The surface that the binder comes to cover lies on a PqqD family protein from an Oscillospiraceae bacterium. It combines a short strand and its flanking loops with neighbouring helices, and presents a mixture of nonpolar and charged side chains.

The target sequence is: MPPWWPFRECKRRIDMIRSDEFIKRKIGTQFVIVAVGTASKKFSGMISVNSTGSFIWDQLEKNITMDELVAALTDYYDIDAETARRDAEGFVDTLKGVGAIAE

The binder is a nanobody (VHH), which starts as: QVQLVESGGGSVQAGGSLRLSCAASGYTSSRDPYAWFRQAPGKGDERVAVINSAFGLINYADSVKGRFTISQDNAKNTVYLQMNSLKPEDTALYYCASRTYYSGGGAEANWGQGTQVTVSS

The two are predicted to dock like this:
Amino acid sequence: MPPWWPFRECKRRIDMIRSDEFIKRKIGTQFVIVAVGTASKKFSGMISVNSTGSFIWDQLEKNITMDELVAALTDYYDIDAETARRDAEGFVDTLKGVGAIAE
Amino acid sequence: QVQLVESGGGSVQAGGSLRLSCAASGYTSSRDPYAWFRQAPGKGDERVAVINSAFGLINYADSVKGRFTISQDNAKNTVYLQMNSLKPEDTALYYCASRTYYSGGGAEANWGQGTQVTVSS
Repeated sequence: MPPWWPFRECKRRIDMIRSDEFIKRKIGTQFVIVAVGTASKKFSGMISVNSTGSFIWDQLEKNITMDELVAALTDYYDIDAETARRDAEGFVDTLKGVGAIAE
Repeated sequence: QVQLVESGGGSVQAGGSLRLSCAASGYTSSRDPYAWFRQAPGKGDERVAVINSAFGLINYADSVKGRFTISQDNAKNTVYLQMNSLKPEDTALYYCASRTYYSGGGAEANWGQGTQVTVSS
């Protein structure tokens, strides 16, 4: 069985920032995140997200820790920190898997 | 403590359709991400589709984009893969997978046993 996603495999800085090789666009009622420039040669698909995924993407514009991201989610949404952390870790790991988080 | 059981595999002619199901049980959440993987004979594993319903996140491999659709039914704890316009190169053992994320940090991968899809010319 392959690993779900390459995470905890590489030593990473404790903060996170989205790759500037991906951009977000609103299309109708949803958002898409697409690779541009040289990243589009490695990843040609679109990543569809809802408004909550779009919010996390916006928080990743500048360096942010997981603790800070969780705080931003609990401040903006009516959710507890446990749920926010679980959801944010899953989302960020998925973005890492497609190369949308800067190394 | 999470079990994933795939079904819906079988043999079809090229151009045909199949719908795979991945039923989840145990310590599950509809907010955890799910994926479909496949392993063709003599090849490594390929991630076919990913869904994270908490964020509306969906992503497909280029090889299946436009032909396959991943979806999730939270009431049934089931993730689906609708496969249309099937090609012989889609022949593979298809697995579903999920990851459980814990509030204190950490994650655990869960894997099904897989269901065989065979596409004839």

Residues are numbered sequentially along each chain, not by an antibody scheme, and the binder's three variable loops are called CDR1, CDR2 and CDR3. Nothing here is measured: the structures are predicted, and every effect on binding is a computed judgement of the modelled interface. Each round mutates the running best, initially the starting design, which has no reliable placement on the target.

## Round 1: F55Y

F55Y, in CDR2, is predicted to be harmful. It adds a hydroxyl to the aromatic ring, but neither version docks reliably, so contacts cannot explain the loss.

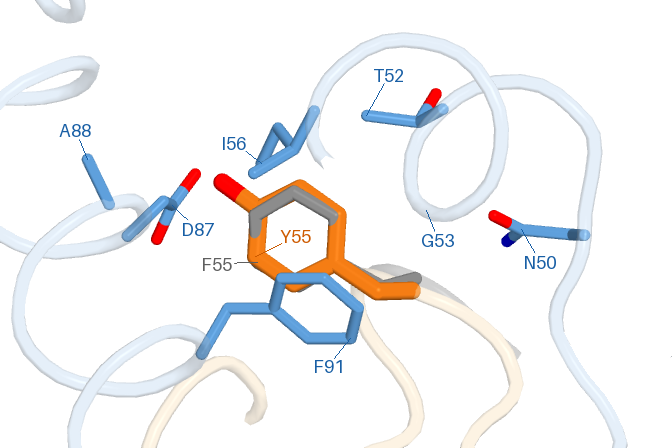
F55Y is shown with the old side chain in gray, the new one in orange, and target residues, including Asn50, Ile56 and Phe91, in blue. The close-ups each come from a single predicted structure, whose polar contacts are dashed; some don't hold up in repeat predictions, and the text doesn't count them.

## Round 2: A97F

With A97F, at the base of CDR3, the design ranks lower. A bulky ring replaces a methyl group, and the binder's position stays uncertain.

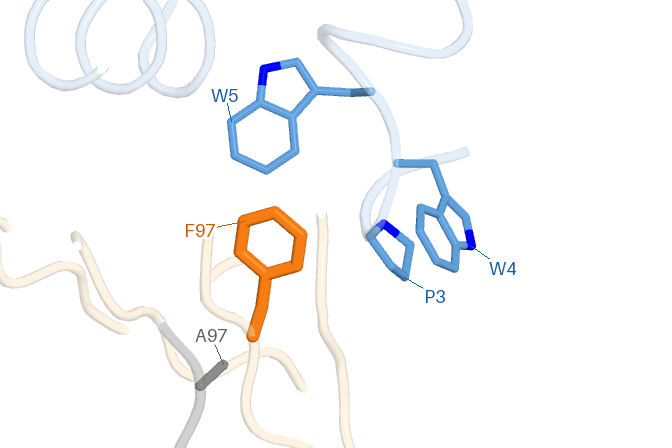
A97F is shown with target Pro3, Trp4 and Trp5.

## Round 3: P33S

The CDR1 mutation P33S also ranks lower. Serine generally allows a loop more freedom than proline, but there is no dependable pose in which to examine that effect.

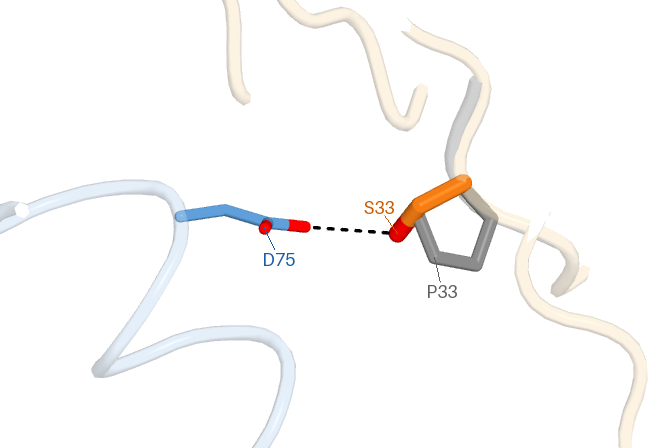
P33S appears with target Asp75, the old binder laid onto the new pose.

## Round 4: L57S

L57S, in CDR2, is predicted to do harm. It trades a nonpolar side chain for a small polar one, with no trustworthy contacts before or after.

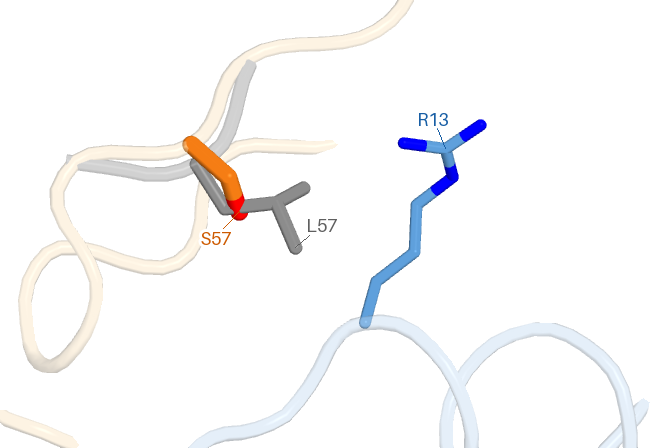
L57S appears with target Arg13, the old binder laid onto the new pose.

## Round 5: A35R

A35R, at the end of CDR1, lowers the ranking. A long, positively charged side chain replaces a very small one, and the binder remains unplaced.

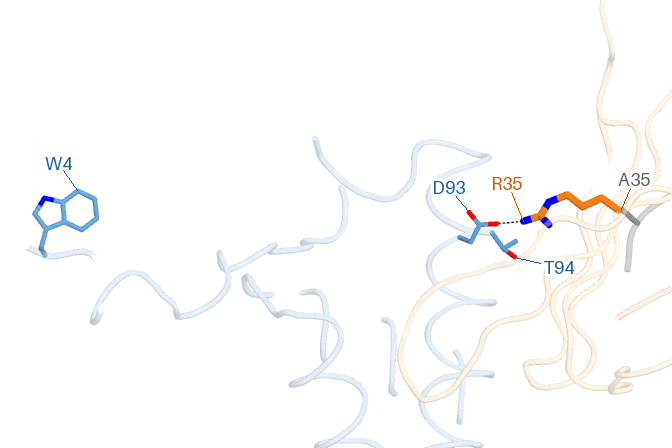
Target Trp4, Asp93 and Thr94 are drawn with A35R.

## Round 6: R99I

In CDR3, R99I is predicted to be harmful. It exchanges a positive charge for a branched hydrocarbon, though no settled interface shows why that matters.

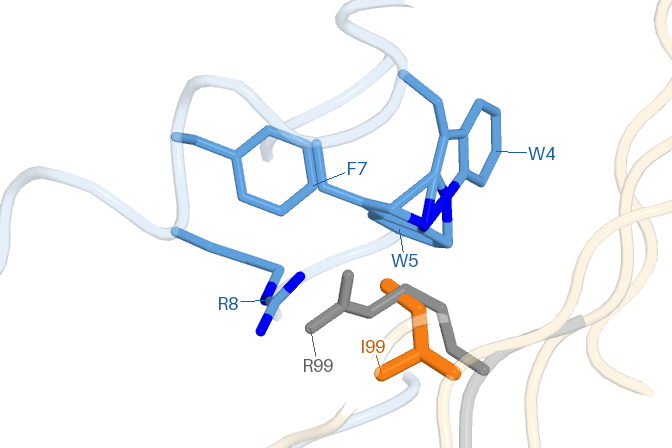
R99I is shown with target Trp4, Trp5, Phe7 and Arg8.

## Round 7: I58W

The I58W variant ranks below the running best. Its large indole ring in CDR2 leaves the docking unresolved.

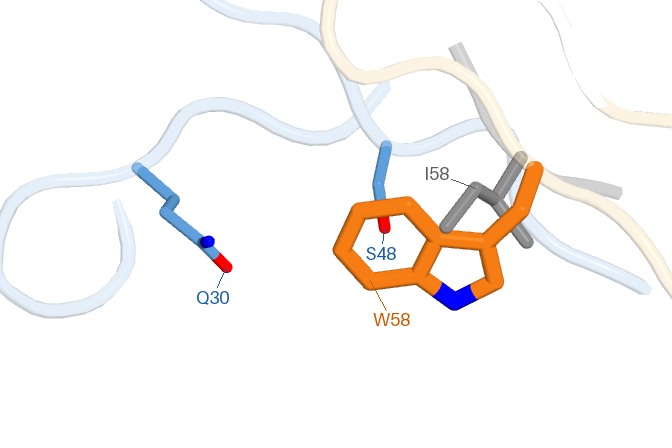
Target Gln30 and Ser48 are drawn with I58W.

## Round 8: L57I

L57I, in CDR2, is predicted to be harmful. It merely moves the side chain's branch closer to the backbone, and again no reliable contacts explain the result. The starting design is still the running best.

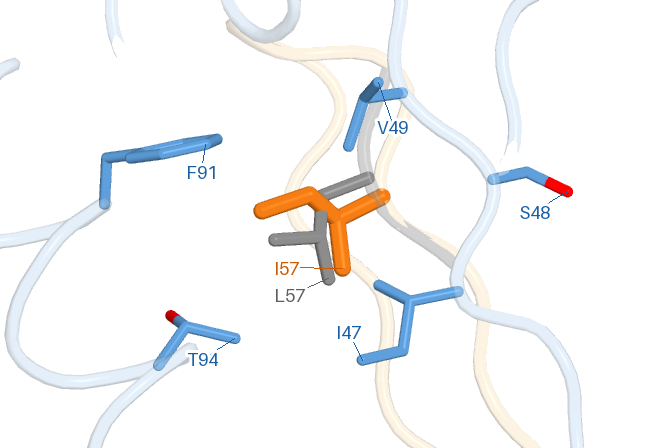
L57I is shown with target residues including Val49, Phe91 and Thr94.

## Round 9: N52L

N52L, in CDR2, is predicted to be helpful and is carried forward. The binder now takes a well-defined position, with its Leu52 resting against Phe91 on a target helix. Leucine is close to asparagine in size but has no amide needing hydrogen-bond partners, so it is probably easier to bury beside an aromatic ring.

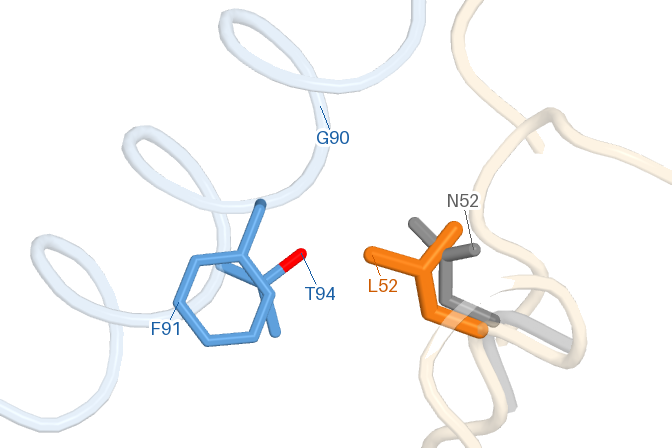
N52L is shown with target Gly90, Phe91 and Thr94.

## Round 10: Y101L

The CDR3 mutation Y101L is predicted to be harmless, ranking about level with the running best, and is not kept. Binder Tyr101 lies across target Arg86, Glu89, Gly90 and Asp93 and hydrogen-bonds to the last of these. Leucine retains only the Gly90 contact and the hydrogen bond from its own backbone to target Arg86. Elsewhere, binder Arg47 gains a hydrogen bond to the backbone of target Gly97. Either that compensates, or the tyrosine's extra contacts contribute little.

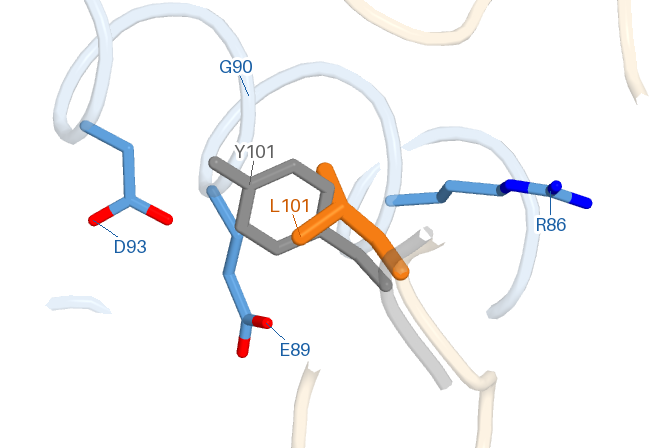
Target Arg86, Glu89, Gly90 and Asp93 are drawn with Y101L.

## Round 11: A97F

Tried again with binder Leu52 in place, A97F leaves the ranking essentially unchanged and is not adopted. The alanine makes no consistent target contact, whereas phenylalanine reaches target Trp5 and Pro6. Added contact near the target's N-terminus thus brings no evident benefit. The contrast with round 2 shows that a mutation's effect can depend on its background.

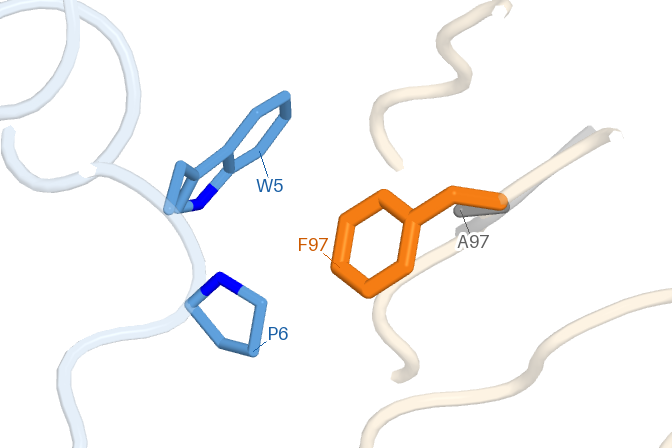
A97F is shown with target Trp5 and Pro6.

## Round 12: N59F

With N59F, in CDR2, the design ranks far higher and becomes the running best. Binder Asn59 touches target Phe43 and hydrogen-bonds to the backbone of target Met46. Phenylalanine gives up that bond and sits against target Phe43, Gly45 and Val98, a largely nonpolar patch that plausibly suits a hydrocarbon better than an amide.

Other changes may contribute. Binder Arg47 now touches target Gly97 and bonds to its backbone, and binder Leu57 exchanges contact with target Ile47 for Leu95. The gain comes despite a lost salt bridge between binder Asp32 and target Arg86.

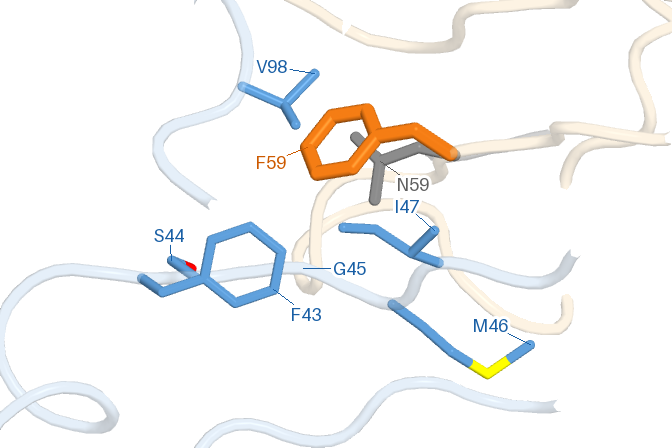
N59F is shown with target residues including Phe43, Gly45, Met46 and Val98.

## Round 13: L52W

L52W is predicted to be very harmful. Leucine at this CDR2 position lies against target Phe91, but with tryptophan the binder can no longer be placed reliably. Since leucine outranks both asparagine and tryptophan, the site seems to call for a nonpolar side chain of moderate size.

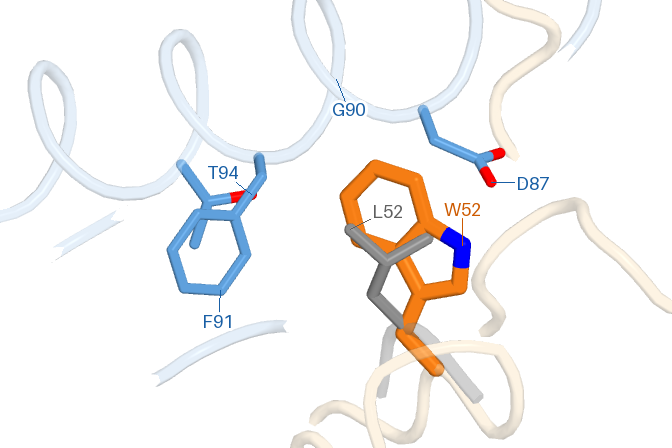
Target Asp87, Gly90, Phe91 and Thr94 are drawn with L52W.

## Round 14: L57N

The ranking falls far lower with L57N. Binder Leu57 nestles among target Val49, Phe91, Thr94 and Leu95, between strand and helix. Asparagine instead hydrogen-bonds to the backbone and side chain of target Asn50, and the binder moves. Its Arg31 loses a salt bridge to target Asp87, and its Arg47 leaves target Gly97.

In return, binder Asp32 regains target Arg86, and binder Leu52 reaches target Asp87 and Gly90. These gains and the new hydrogen bonds apparently cannot replace the leucine's packing and the pose it supports.

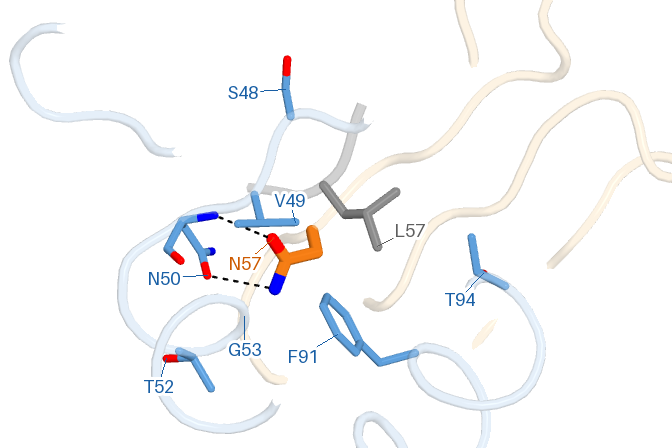
L57N is shown with target residues including Val49, Asn50, Phe91 and Thr94.

## Round 15: F55R

F55R, in CDR2, is predicted to be strongly harmful. The ring of binder Phe55 lodges among target Thr52, Gly53, Ile56, Asp87 and Phe91, while its backbone hydrogen-bonds to that of target Asn50. With arginine, no dependable pose remains. Burying a charge in this mostly uncharged pocket is probably costly, even with an aspartate nearby.

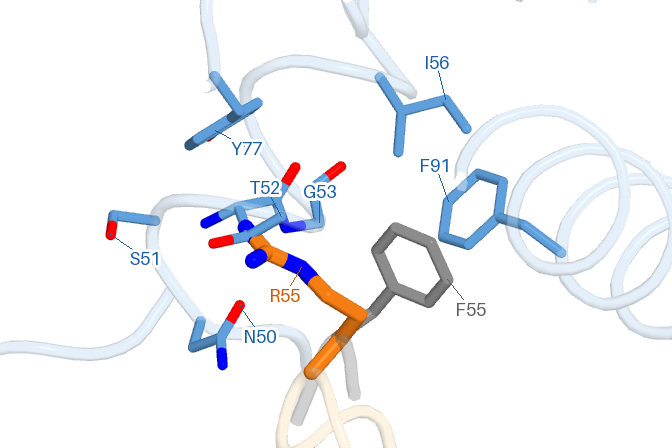
The F55R variant is laid onto the earlier design's pose, with target residues including Asn50, Ile56 and Phe91.

## Round 16: F59V

F59V ranks higher and is carried forward. Valine keeps the phenylalanine's contact with target Phe43, gives up Gly45 and Val98, and meets Ile47 on the target strand. The binder shifts: its Arg31 now touches target Thr83, its Val50 meets target Thr94, and its Arg47 bonds to the backbone of Thr94 in place of Gly97. Binder Leu57 loses contact with target Leu95.

Both nonpolar residues at binder position 59 outrank asparagine. The smaller one may let the surrounding interface settle more favorably, though its own packing cannot be separated from the shift.

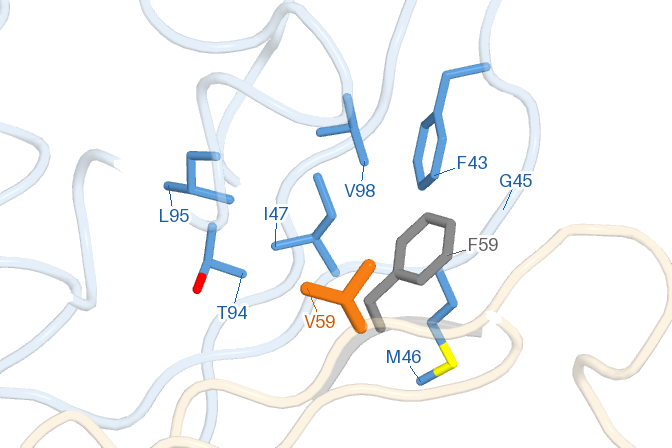
F59V is shown with target residues including Phe43, Ile47, Thr94 and Val98.

## Round 17: F55R

Repeated on the new running best, F55R again ranks far lower. Binder Phe55 here keeps its earlier partners and also reaches target Leu73 and Ala88, whereas the arginine variant has no reliable placement. The same result in both backgrounds strengthens the inference that this pocket favors a nonpolar ring.

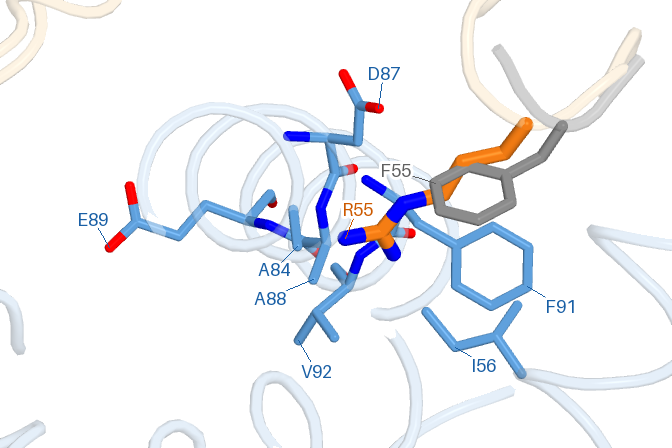
The F55R variant is laid onto the earlier design's pose, with target residues including Ile56, Asp87, Ala88 and Phe91.

## Round 18: L57N

L57N, also repeated, is predicted to be very harmful. Binder Leu57 contacts target Val49, Phe91 and Thr94, and this time asparagine yields no credible alternative pose. As the two side chains are similar in size, polarity is the likely problem in this exchange.

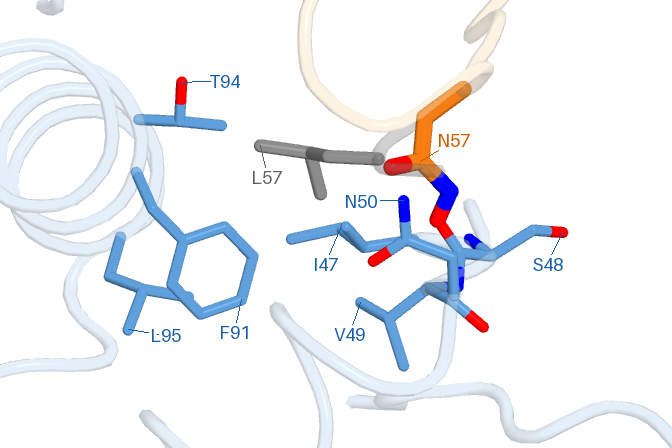
L57N is shown with target residues including Val49, Phe91, Thr94 and Leu95.

## Round 19: R31K

The CDR1 mutation R31K ranks lower and is dropped. Binder Arg31 touches target Thr83 and forms a salt bridge with target Asp87, while lysine only lies against target Arg86. Binder Lys65 also loses contact with target Met46, and binder Ser103 its hydrogen bond to target Glu82. New contacts from binder Pro33 and Arg99 to target Trp5, and from binder Phe37 to target Trp4, do not make up the difference. Because the charge is conserved, arginine's reach and broad guanidinium group may be what count.

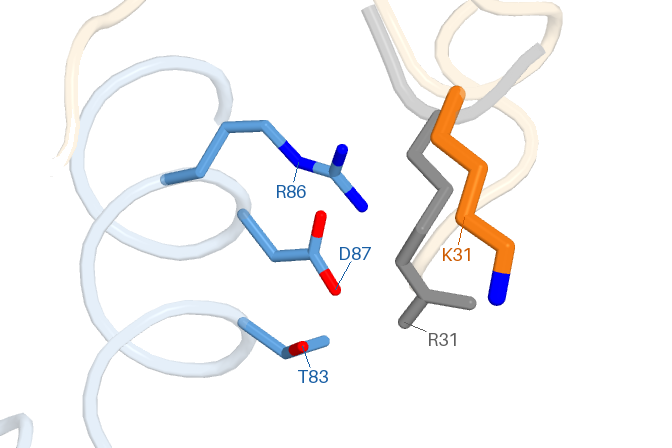
Target Thr83, Arg86 and Asp87 are drawn with R31K.

## The final design and what the target favors

The best design overall comes from round 16 and carries N52L and N59V, the latter reached by way of phenylalanine. It ranks far higher than the start, and its interface is predicted with confidence.

Its sequence is: QVQLVESGGGSVQAGGSLRLSCAASGYTSSRDPYAWFRQAPGKGDERVAVILSAFGLIVYADSVKGRFTISQDNAKNTVYLQMNSLKPEDTALYYCASRTYYSGGGAEANWGQGTQVTVSS

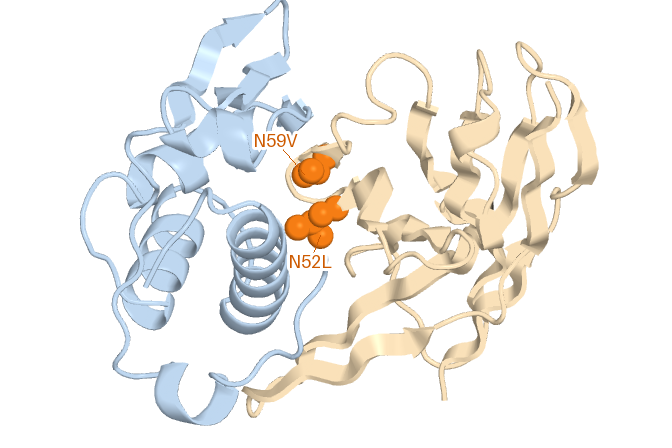
The final complex is shown with the target in pale blue, the binder in pale orange, and the side chains changed by N52L and N59V as orange spheres.

The predictions favor a nonpolar CDR2 gathered around target Phe91. Binder position 52 does best with leucine, position 55 with phenylalanine in the helical pocket, and position 57 with leucine between strand and helix. At position 59, valine against target Phe43 and Ile47 is the best residue tried. Backbone hydrogen bonds from binder Phe55, Ile58 and Tyr60 to target Asn50, Ser48 and Met46 align this segment along the target strand.

Around this core, the predictions favor arginine at binder position 31, paired with target Asp87. Binder Asp32 and Arg99 form further modelled salt bridges with target Arg86 and Asp93, although neither was mutated in a well-placed design. Position 101 tolerates leucine, and extra contact with the target's N-terminal tryptophans shows no predicted benefit. The computed rankings argue against tryptophan at binder position 52, against polar or charged replacements at 52, 55, 57 and 59, and against assuming that a conservative swap such as F55Y, L57I or R31K will be harmless.